# Shaping a nanobody against a C40 family peptidase

A tyrosine on a loop offers its aromatic ring and hydroxyl group to the binder at this site on a C40 family peptidase from Bacteroidota. The site also takes in a helix near the start of the chain and strands carrying both charged and nonpolar side chains. Every structure and outcome below is a computed prediction, untested in the laboratory.

Target sequence: MLNHRLLTFLESWYGTRYRYGGIDSTGIDCSAFVQSFLVTLYGVMLPRTSQEQFTQCRKIKKSALQEGDLVFFRTQRKKAVSHVGVYLRNNKFAHASTSSGVMISDLDESYYSARFAGAGRYRMENESSR

Starting nanobody (VHH): QVQLVESGGGLVQVGGSLRLSCVVSGSISRLLLIGWYRQAPGKRREMVADILGDSPPDYAGSVKGRFTISRDNAKKTSYLQMNNVKPEDTGVYYCRLADVGNYWGQGTQVTVSS

Predicted structure:
């Protein structure tokens, strides 16, 4: 079950339009949304771009995804990572999509499944413990 | 203020069907997480089905293929269609909304009889 702080954060951003290079509620891009998510909920600072976020993360298996992990995609013809979201639960992730703005999507949907590039973690494993 | 009112519960025979409704009232612009939970006598409240944002619904394994959750945003209503009901489906069914705060309905009783 998702906690209240996380749901309140998602609600405040949900539907915010996409804008390349955008960083706020008037328009936000995919990597900036992930930056805002992680700093607000976990106090974790991320690099600005999705490729940097992918390059610098601790790589993890898709089967090991937990709340707050990053999911990366190649949505362009180039091989470089071009899209990123934050994993929630049950294959659901939050992201700023180019077509619909901030939304929640499913990793098993054919579009995202076909474009999945990898998963990464920035949260420390013992952040919620001693 | 937000209120949730469940309806549609009652007595249903094994193998039968029942449709539960949850009407949301008050000042609310979005239904980010809306779901159905149930509690059988002496058991903990358990998730039955939910919808998070615009993503596909999630179901408990025990109801998958038999129950369908849906919503009508214009009517601010969620539905739980219960098909091929079994005795273990007996319990009080609660609607849940987690838009701003955690809102629960008062519940509607479903009793499955042979």
């Amino acid at each position: 079950m998702l906690n209240h702080r996380l749901l309140t954060f998602l609600e405040s951003w949900y539907g915010t339009r996409y804008r390349y290079g955008g960083i706020d509620s008037t328009g936000i891009d995919c990597s900036a949304f992930v930056q805002s998510f992680l700093v607000t909920l976990y106090g974790v600072m991320l690099p600005r771009t999705s490729q940097e976020q992918f390059t610098q993360c601790r790589k993890i298996k898709k089967s090991a995804l937990q709340e707050g992990d990053l999911v990366f995609f190649r949505t362009q013809r180039k091989k470089a990572v071009s899209h990123v979201g934050v994993y929630l639960r049950n294959n659901k992730f939050a992201h700023a999509s180019t077509s619909s703005g901030v939304m929640i999507s499913d990793l098993d949907e054919s579009y995202y499944s076909a474009r999945f590039a990898g998963a990464g973690r920035y949260r420390m494993e013992n952040e919620s413990s001693r | 203020q937000v209120q949730l009112v469940e309806s549609g519960g009652g007595l249903v025979q094994v193998g039968g069907s029942l449709r539960l409704s949850c009407v949301v009232s008050g000042s609310i612009s979005r239904l980010l997480l809306i779901g159905w939970y149930r509690q059988a006598p002496g058991k903990r409240r358990e998730m039955v089905a939910d919808i998070l944002g615009d993503s596909p619904p999630d179901y408990a394994g025990s109801v998958k293929g038999r129950f369908t959750i849906s919503r009508d945003n214009a009517k601010k209503t969620s539905y739980l269609q219960m098909n091929n009901v079994k005795p273990e489906d007996t319990g009080v069914y609660y609607c849940r909304l987690a838009d701003v705060g955690n809102y629960w309905g008062q519940g509607t009783q479903v009793t499955v009889s042979s």

Numbering runs sequentially along each chain and follows no antibody scheme. The binder's CDR1 loop lies against the target's helix and Tyr14, CDR2 stretches from Tyr14 across the strands, and CDR3 sits beside the helix. Each step alters the template, meaning the best design so far, and is compared with it.

## CDR2 beside the target's Tyr14 and Ile104

The first step, S55Y, gives a much poorer predicted binder. The binder's small Ser55 rests against target Lys92 and Ile104, whereas with tyrosine there the complex cannot be modelled with confidence. The ring probably needs more room than this spot offers.

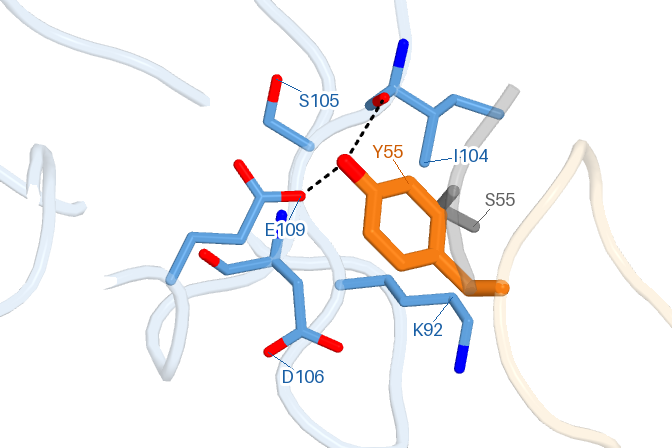
S55Y is shown near target Lys92, Ile104 and Asp106, with the old side chain gray, the new one orange and the target's residues blue. Throughout, dashed lines are the polar contacts of just the one model drawn; some don't hold up in repeat predictions, and the text doesn't count them.

D54T also makes a far poorer predicted binder. In the template, the binder's Asp54 hydrogen-bonds to target Tyr14 through both its backbone and its side chain. The threonine variant has no reliable placement, perhaps because a branched, neutral side chain cannot reproduce that arrangement.

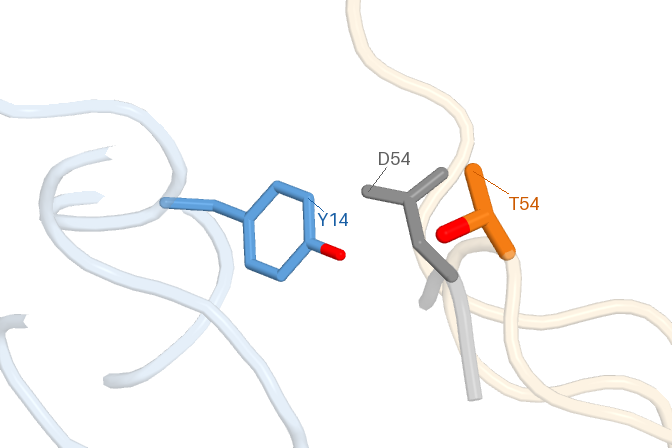
D54T is shown beside target Tyr14.

With D54N, the design is again a much poorer predicted binder, so the starting sequence remains the template. Asparagine is close to aspartate in shape, yet no dependable binding geometry emerges. Taken together, the two changes suggest that the carboxylate itself matters, plausibly as a strong hydrogen-bond acceptor for target Tyr14.

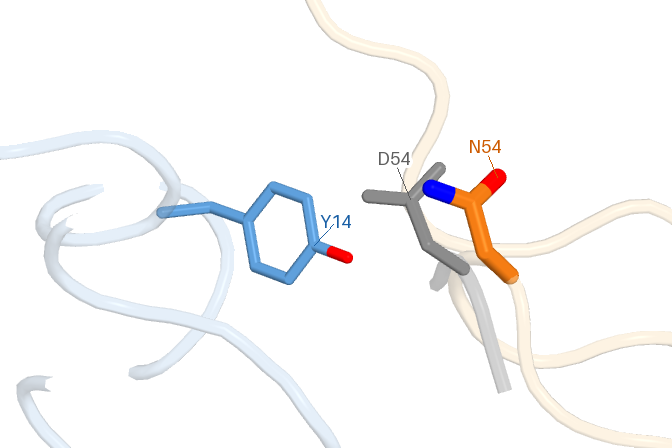
D54N appears with target Tyr14.

## CDR3 and CDR1 along the helix

D99A yields a better predicted binder and is carried forward. The binder's Asp99 lay against target Glu11, bringing two negative charges together. Alanine only grazes target His4, Leu7, Thr8 and Glu11, so relief of repulsion is the likely benefit. Other binder residues gain contacts too: the Val100 backbone hydrogen-bonds to target Glu11, Leu32 meets target Leu7, and Asp54 settles against target Tyr14.

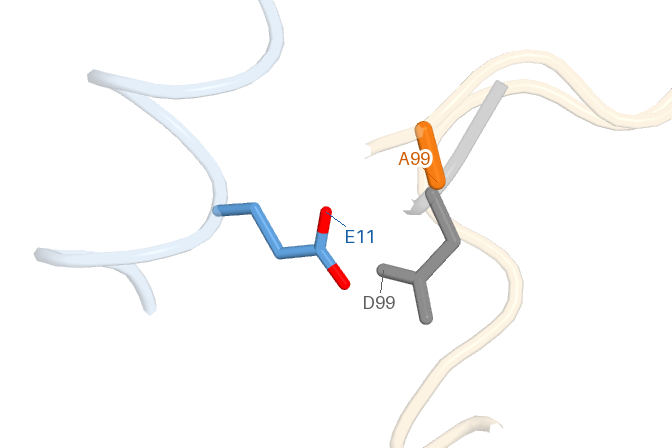
D99A is shown next to target Glu11.

Adding G101T makes a better predicted binder still, and this becomes the template. Binder residue 101 hardly reaches target His4 as either glycine or threonine, but its neighbours shift. The Ala99 backbone gains a hydrogen bond to that histidine, and Asn102 comes against it. Meanwhile, the binder's Val100 loses backbone bonds to target His4 and Glu11, and Leu32 leaves target Leu7. Threonine may act indirectly, by restricting the shapes the loop can adopt.

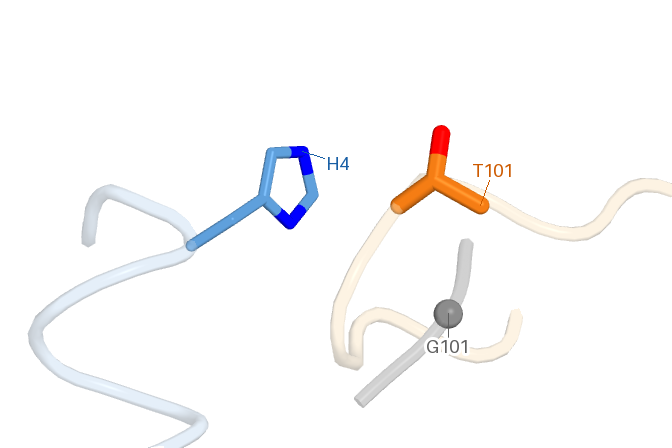
G101T is drawn with target His4.

L32Q, in CDR1, produces a far poorer predicted binder. The binder's Leu32 nestles against target Leu10, Glu11 and Tyr14, and the glutamine variant finds no convincing fit. A polar amide probably pays to shed its water here without getting good hydrogen bonds in return.

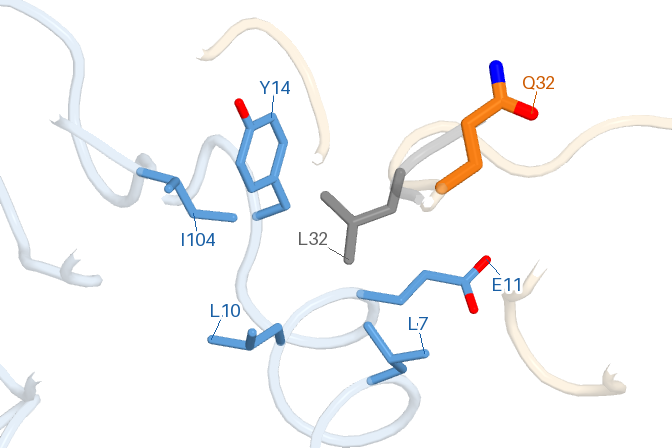
L32Q is shown among target Leu7, Leu10, Glu11, Tyr14 and Ile104.

## CDR2 at the target's Arg89 and Lys92

The paired changes D50N/T101D give a much poorer predicted binder. The binder's Asp50 forms a salt bridge with target Arg89, while Asn50 holds no lasting contact. In CDR3, Asp101 only brushes target His4, as threonine did. Binder Ser55 gains contact with target Ser105, and binder Asp58 stops resting on target Asn90. The lost salt bridge is a natural suspect, but this step cannot separate the two changes.

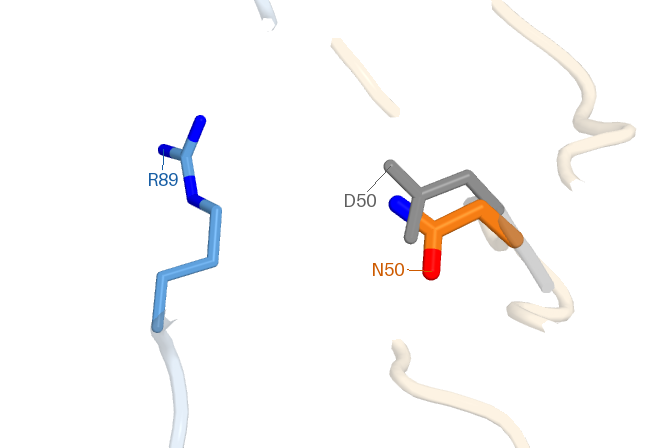
D50N is shown with target Arg89.

D50S alone is a poorer predicted binder, and Asp50 stays. Serine likewise gives up the bridge to target Arg89, and the binder's Asp58 loses both its hydrogen bond and its packing with target Asn90. This single change supports the inference that a negative charge at position 50 helps anchor CDR2.

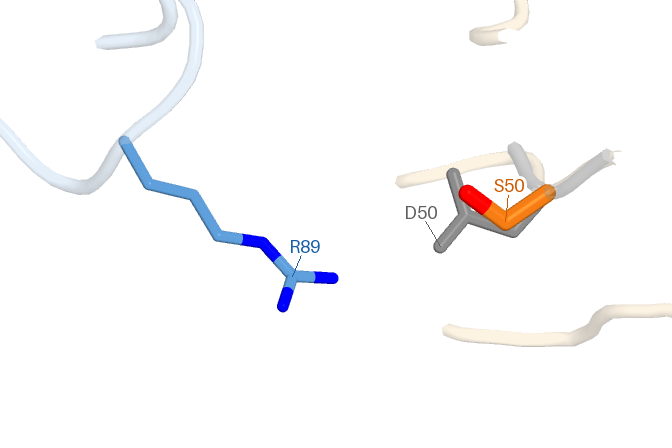
D50S appears beside target Arg89.

A far poorer predicted binder results from P56D/V100I, and neither change is kept. In the template, Pro56 lies against target Asp106 and makes a backbone hydrogen bond to target Lys92, while Val100 in CDR3 skims target His4 and Thr8. The variant's placement is too uncertain to read contacts from. An aspartate beside target Asp106 could be repelled, though the isoleucine may also contribute.

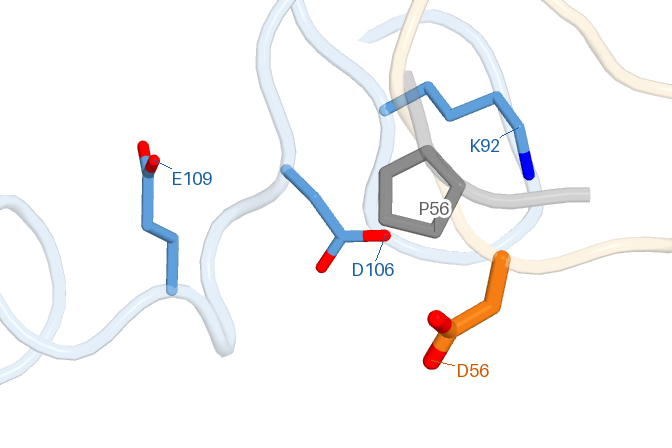
P56D is drawn with target Lys92, Asp106 and Glu109.

## CDR3 around the target's His4

A99G leaves the design a much poorer predicted binder. The binder's Ala99 makes a backbone hydrogen bond to target His4, whereas glycine only grazes the helix, and binder Asn102 also loses its packing on that histidine. New hydrogen bonds, from binder Arg30 to the backbone of target Tyr14 and from the binder's Val100 backbone to target His4 and Glu11, do not compensate. Glycine's flexibility may unsettle the loop.

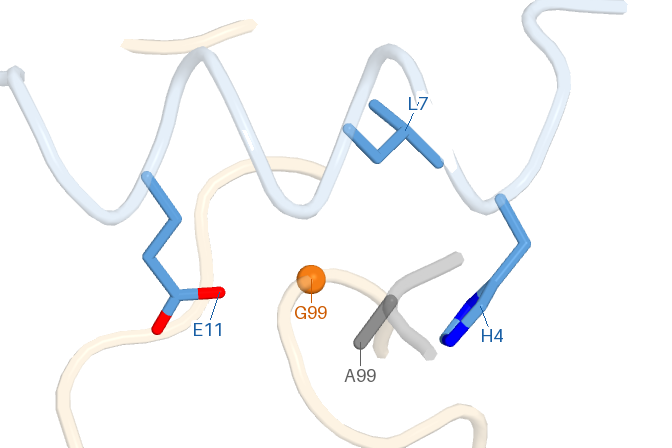
A99G is shown near target His4, Leu7 and Glu11.

V100D gives a better predicted binder and joins the template. Valine and aspartate both make only glancing contact with target His4 and Thr8, so the contacts do not explain the gain. A polar side chain may simply suit a position that does so little packing.

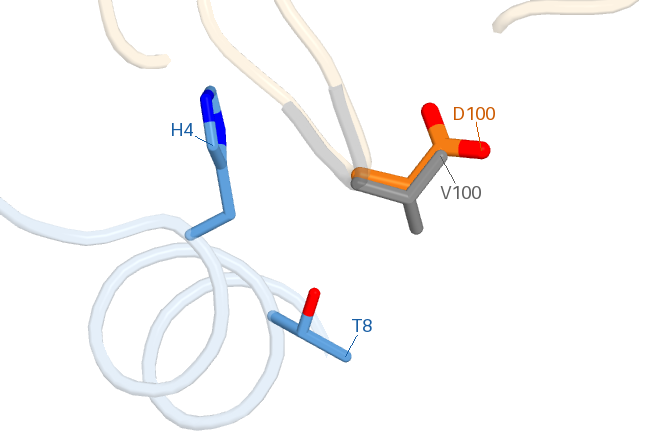
V100D appears with target His4 and Thr8.

With A99V, the design is about as good a predicted binder as the template, which keeps alanine. Valine preserves the backbone bond to target His4 and adds packing against target Glu11. Binder Ser29 also gains a hydrogen bond to that glutamate, and binder Leu32 regains target Leu7. The position seems to have room for a modest nonpolar side chain, but the added contacts bring no clear benefit.

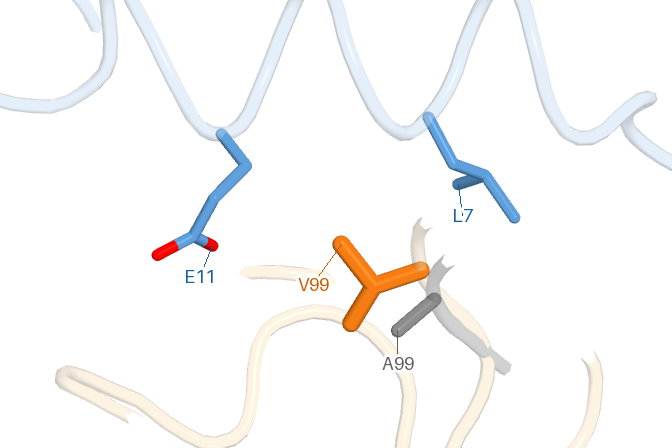
A99V is drawn beside target Leu7 and Glu11.

G53D/D100V makes a far poorer predicted binder and is dropped. The binder's Gly53, in CDR2, lightly touches target Tyr14 and Ile104, as Asp100 does target His4 and Thr8. After the changes, no trustworthy complex is obtained. Since D100V merely restores the previous template, G53D is the likelier cause of that collapse, perhaps by forcing a charged side chain into a tight turn.

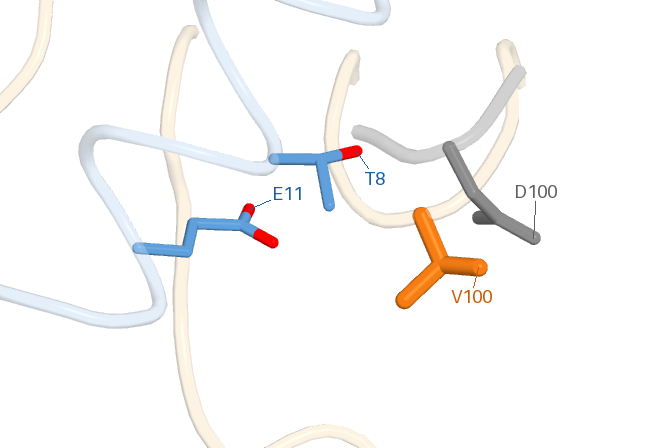
D100V is shown near target Thr8 and Glu11, with the variant laid onto the earlier design's pose.

A99D/N102E is also a much poorer predicted binder. Binder residue 99 trades its bond to target His4 for packing on target Met1 and a backbone-to-backbone hydrogen bond with target Leu2. Glu102 lacks even asparagine's light contact with the histidine. The binder appears to shift: its Ser29, Leu32 and Leu33 pick up target Glu11, Ile104 and Met1 respectively, while its Ser55 leaves target Ile104 and its Pro56 leaves target Lys92 and Asp106. Renewed repulsion from target Glu11 could be responsible, although neither change is isolated here.

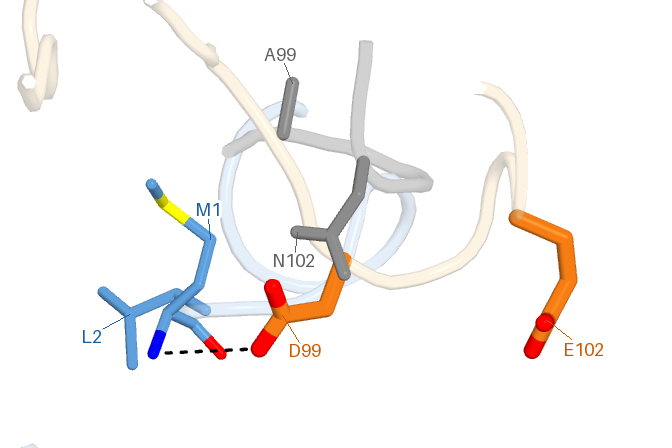
A99D/N102E is shown with target Met1 and Leu2, with the old binder laid onto the new pose.

## Across the strands and the helix

P56H/N102D produces a better predicted binder, and both changes enter the template. The binder's His56 retains proline's backbone bond to target Lys92 and its packing on target Asp106, and adds backbone and side-chain hydrogen bonds to that aspartate. Unlike proline, histidine has a backbone NH and a ring that can donate such bonds. In CDR3, Asp102 rests against target His4 and hydrogen-bonds to it, where asparagine made only slight contact. Either change, or both, could account for the gain.

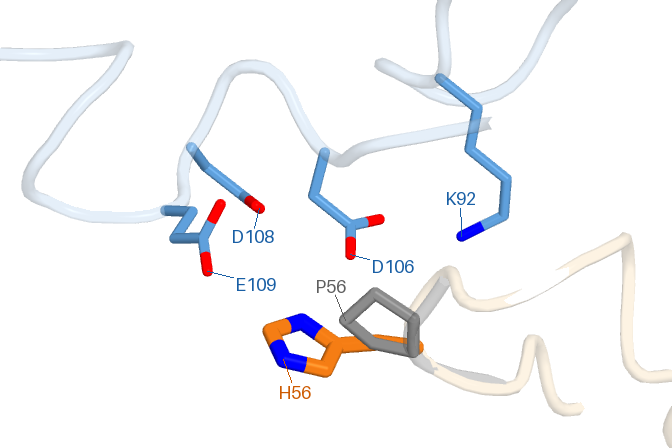
P56H is drawn among target Lys92, Asp106, Asp108 and Glu109.

L52V gives a poorer predicted binder, so leucine stays. The binder's Leu52 touches target Leu2, Lys92 and Ile104. The shorter valine keeps the latter two but no longer reaches Leu2, which suggests that length matters here as well as nonpolar character.

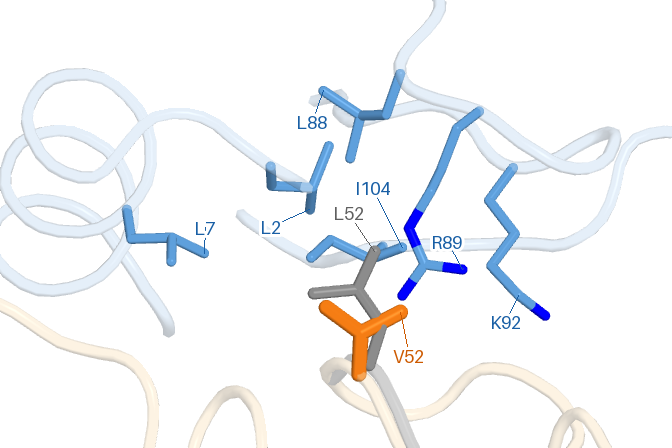
L52V is shown with target Leu2, Leu7, Leu88, Arg89, Lys92 and Ile104.

## The interface as a whole

The best design carries P56H/D99A/V100D/G101T/N102D and is a far better predicted binder than the starting nanobody.

Final sequence: QVQLVESGGGLVQVGGSLRLSCVVSGSISRLLLIGWYRQAPGKRREMVADILGDSHPDYAGSVKGRFTISRDNAKKTSYLQMNNVKPEDTGVYYCRLAADTDYWGQGTQVTVSS

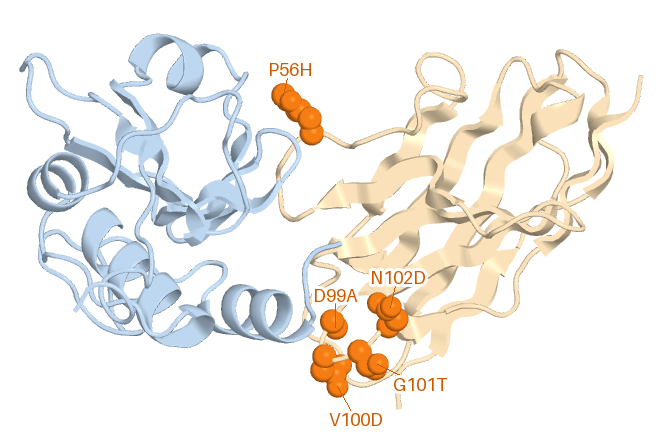
The whole final complex is shown with the target pale blue, the binder pale orange and the side chains that differ from the start as orange spheres.

The predictions favor a binder with nonpolar packing flanked by well-placed carboxylates. Its Leu32 covers target Leu10, Glu11 and Tyr14, and its Leu52 reaches from target Ile104 to Leu2. Its Asp54 hydrogen-bonds to target Tyr14, Asp50 pairs with target Arg89, and Asp58, never varied, pairs with target Arg89 and Lys92. Small residues appear to suit binder positions 53 and 55. His56 and Asp102, favored as a pair, supply hydrogen bonds to target Asp106 and His4.

In the rest of CDR3, the predictions prefer alanine or valine at 99, with its backbone bonded to target His4, followed by aspartate at 100 and threonine at 101. They disfavor glycine at 99 or 101, a negative charge at 99 beside target Glu11, a polar amide at 32, a shorter side chain at 52, a bulky ring at 55, and loss of the carboxylate at 50 or 54.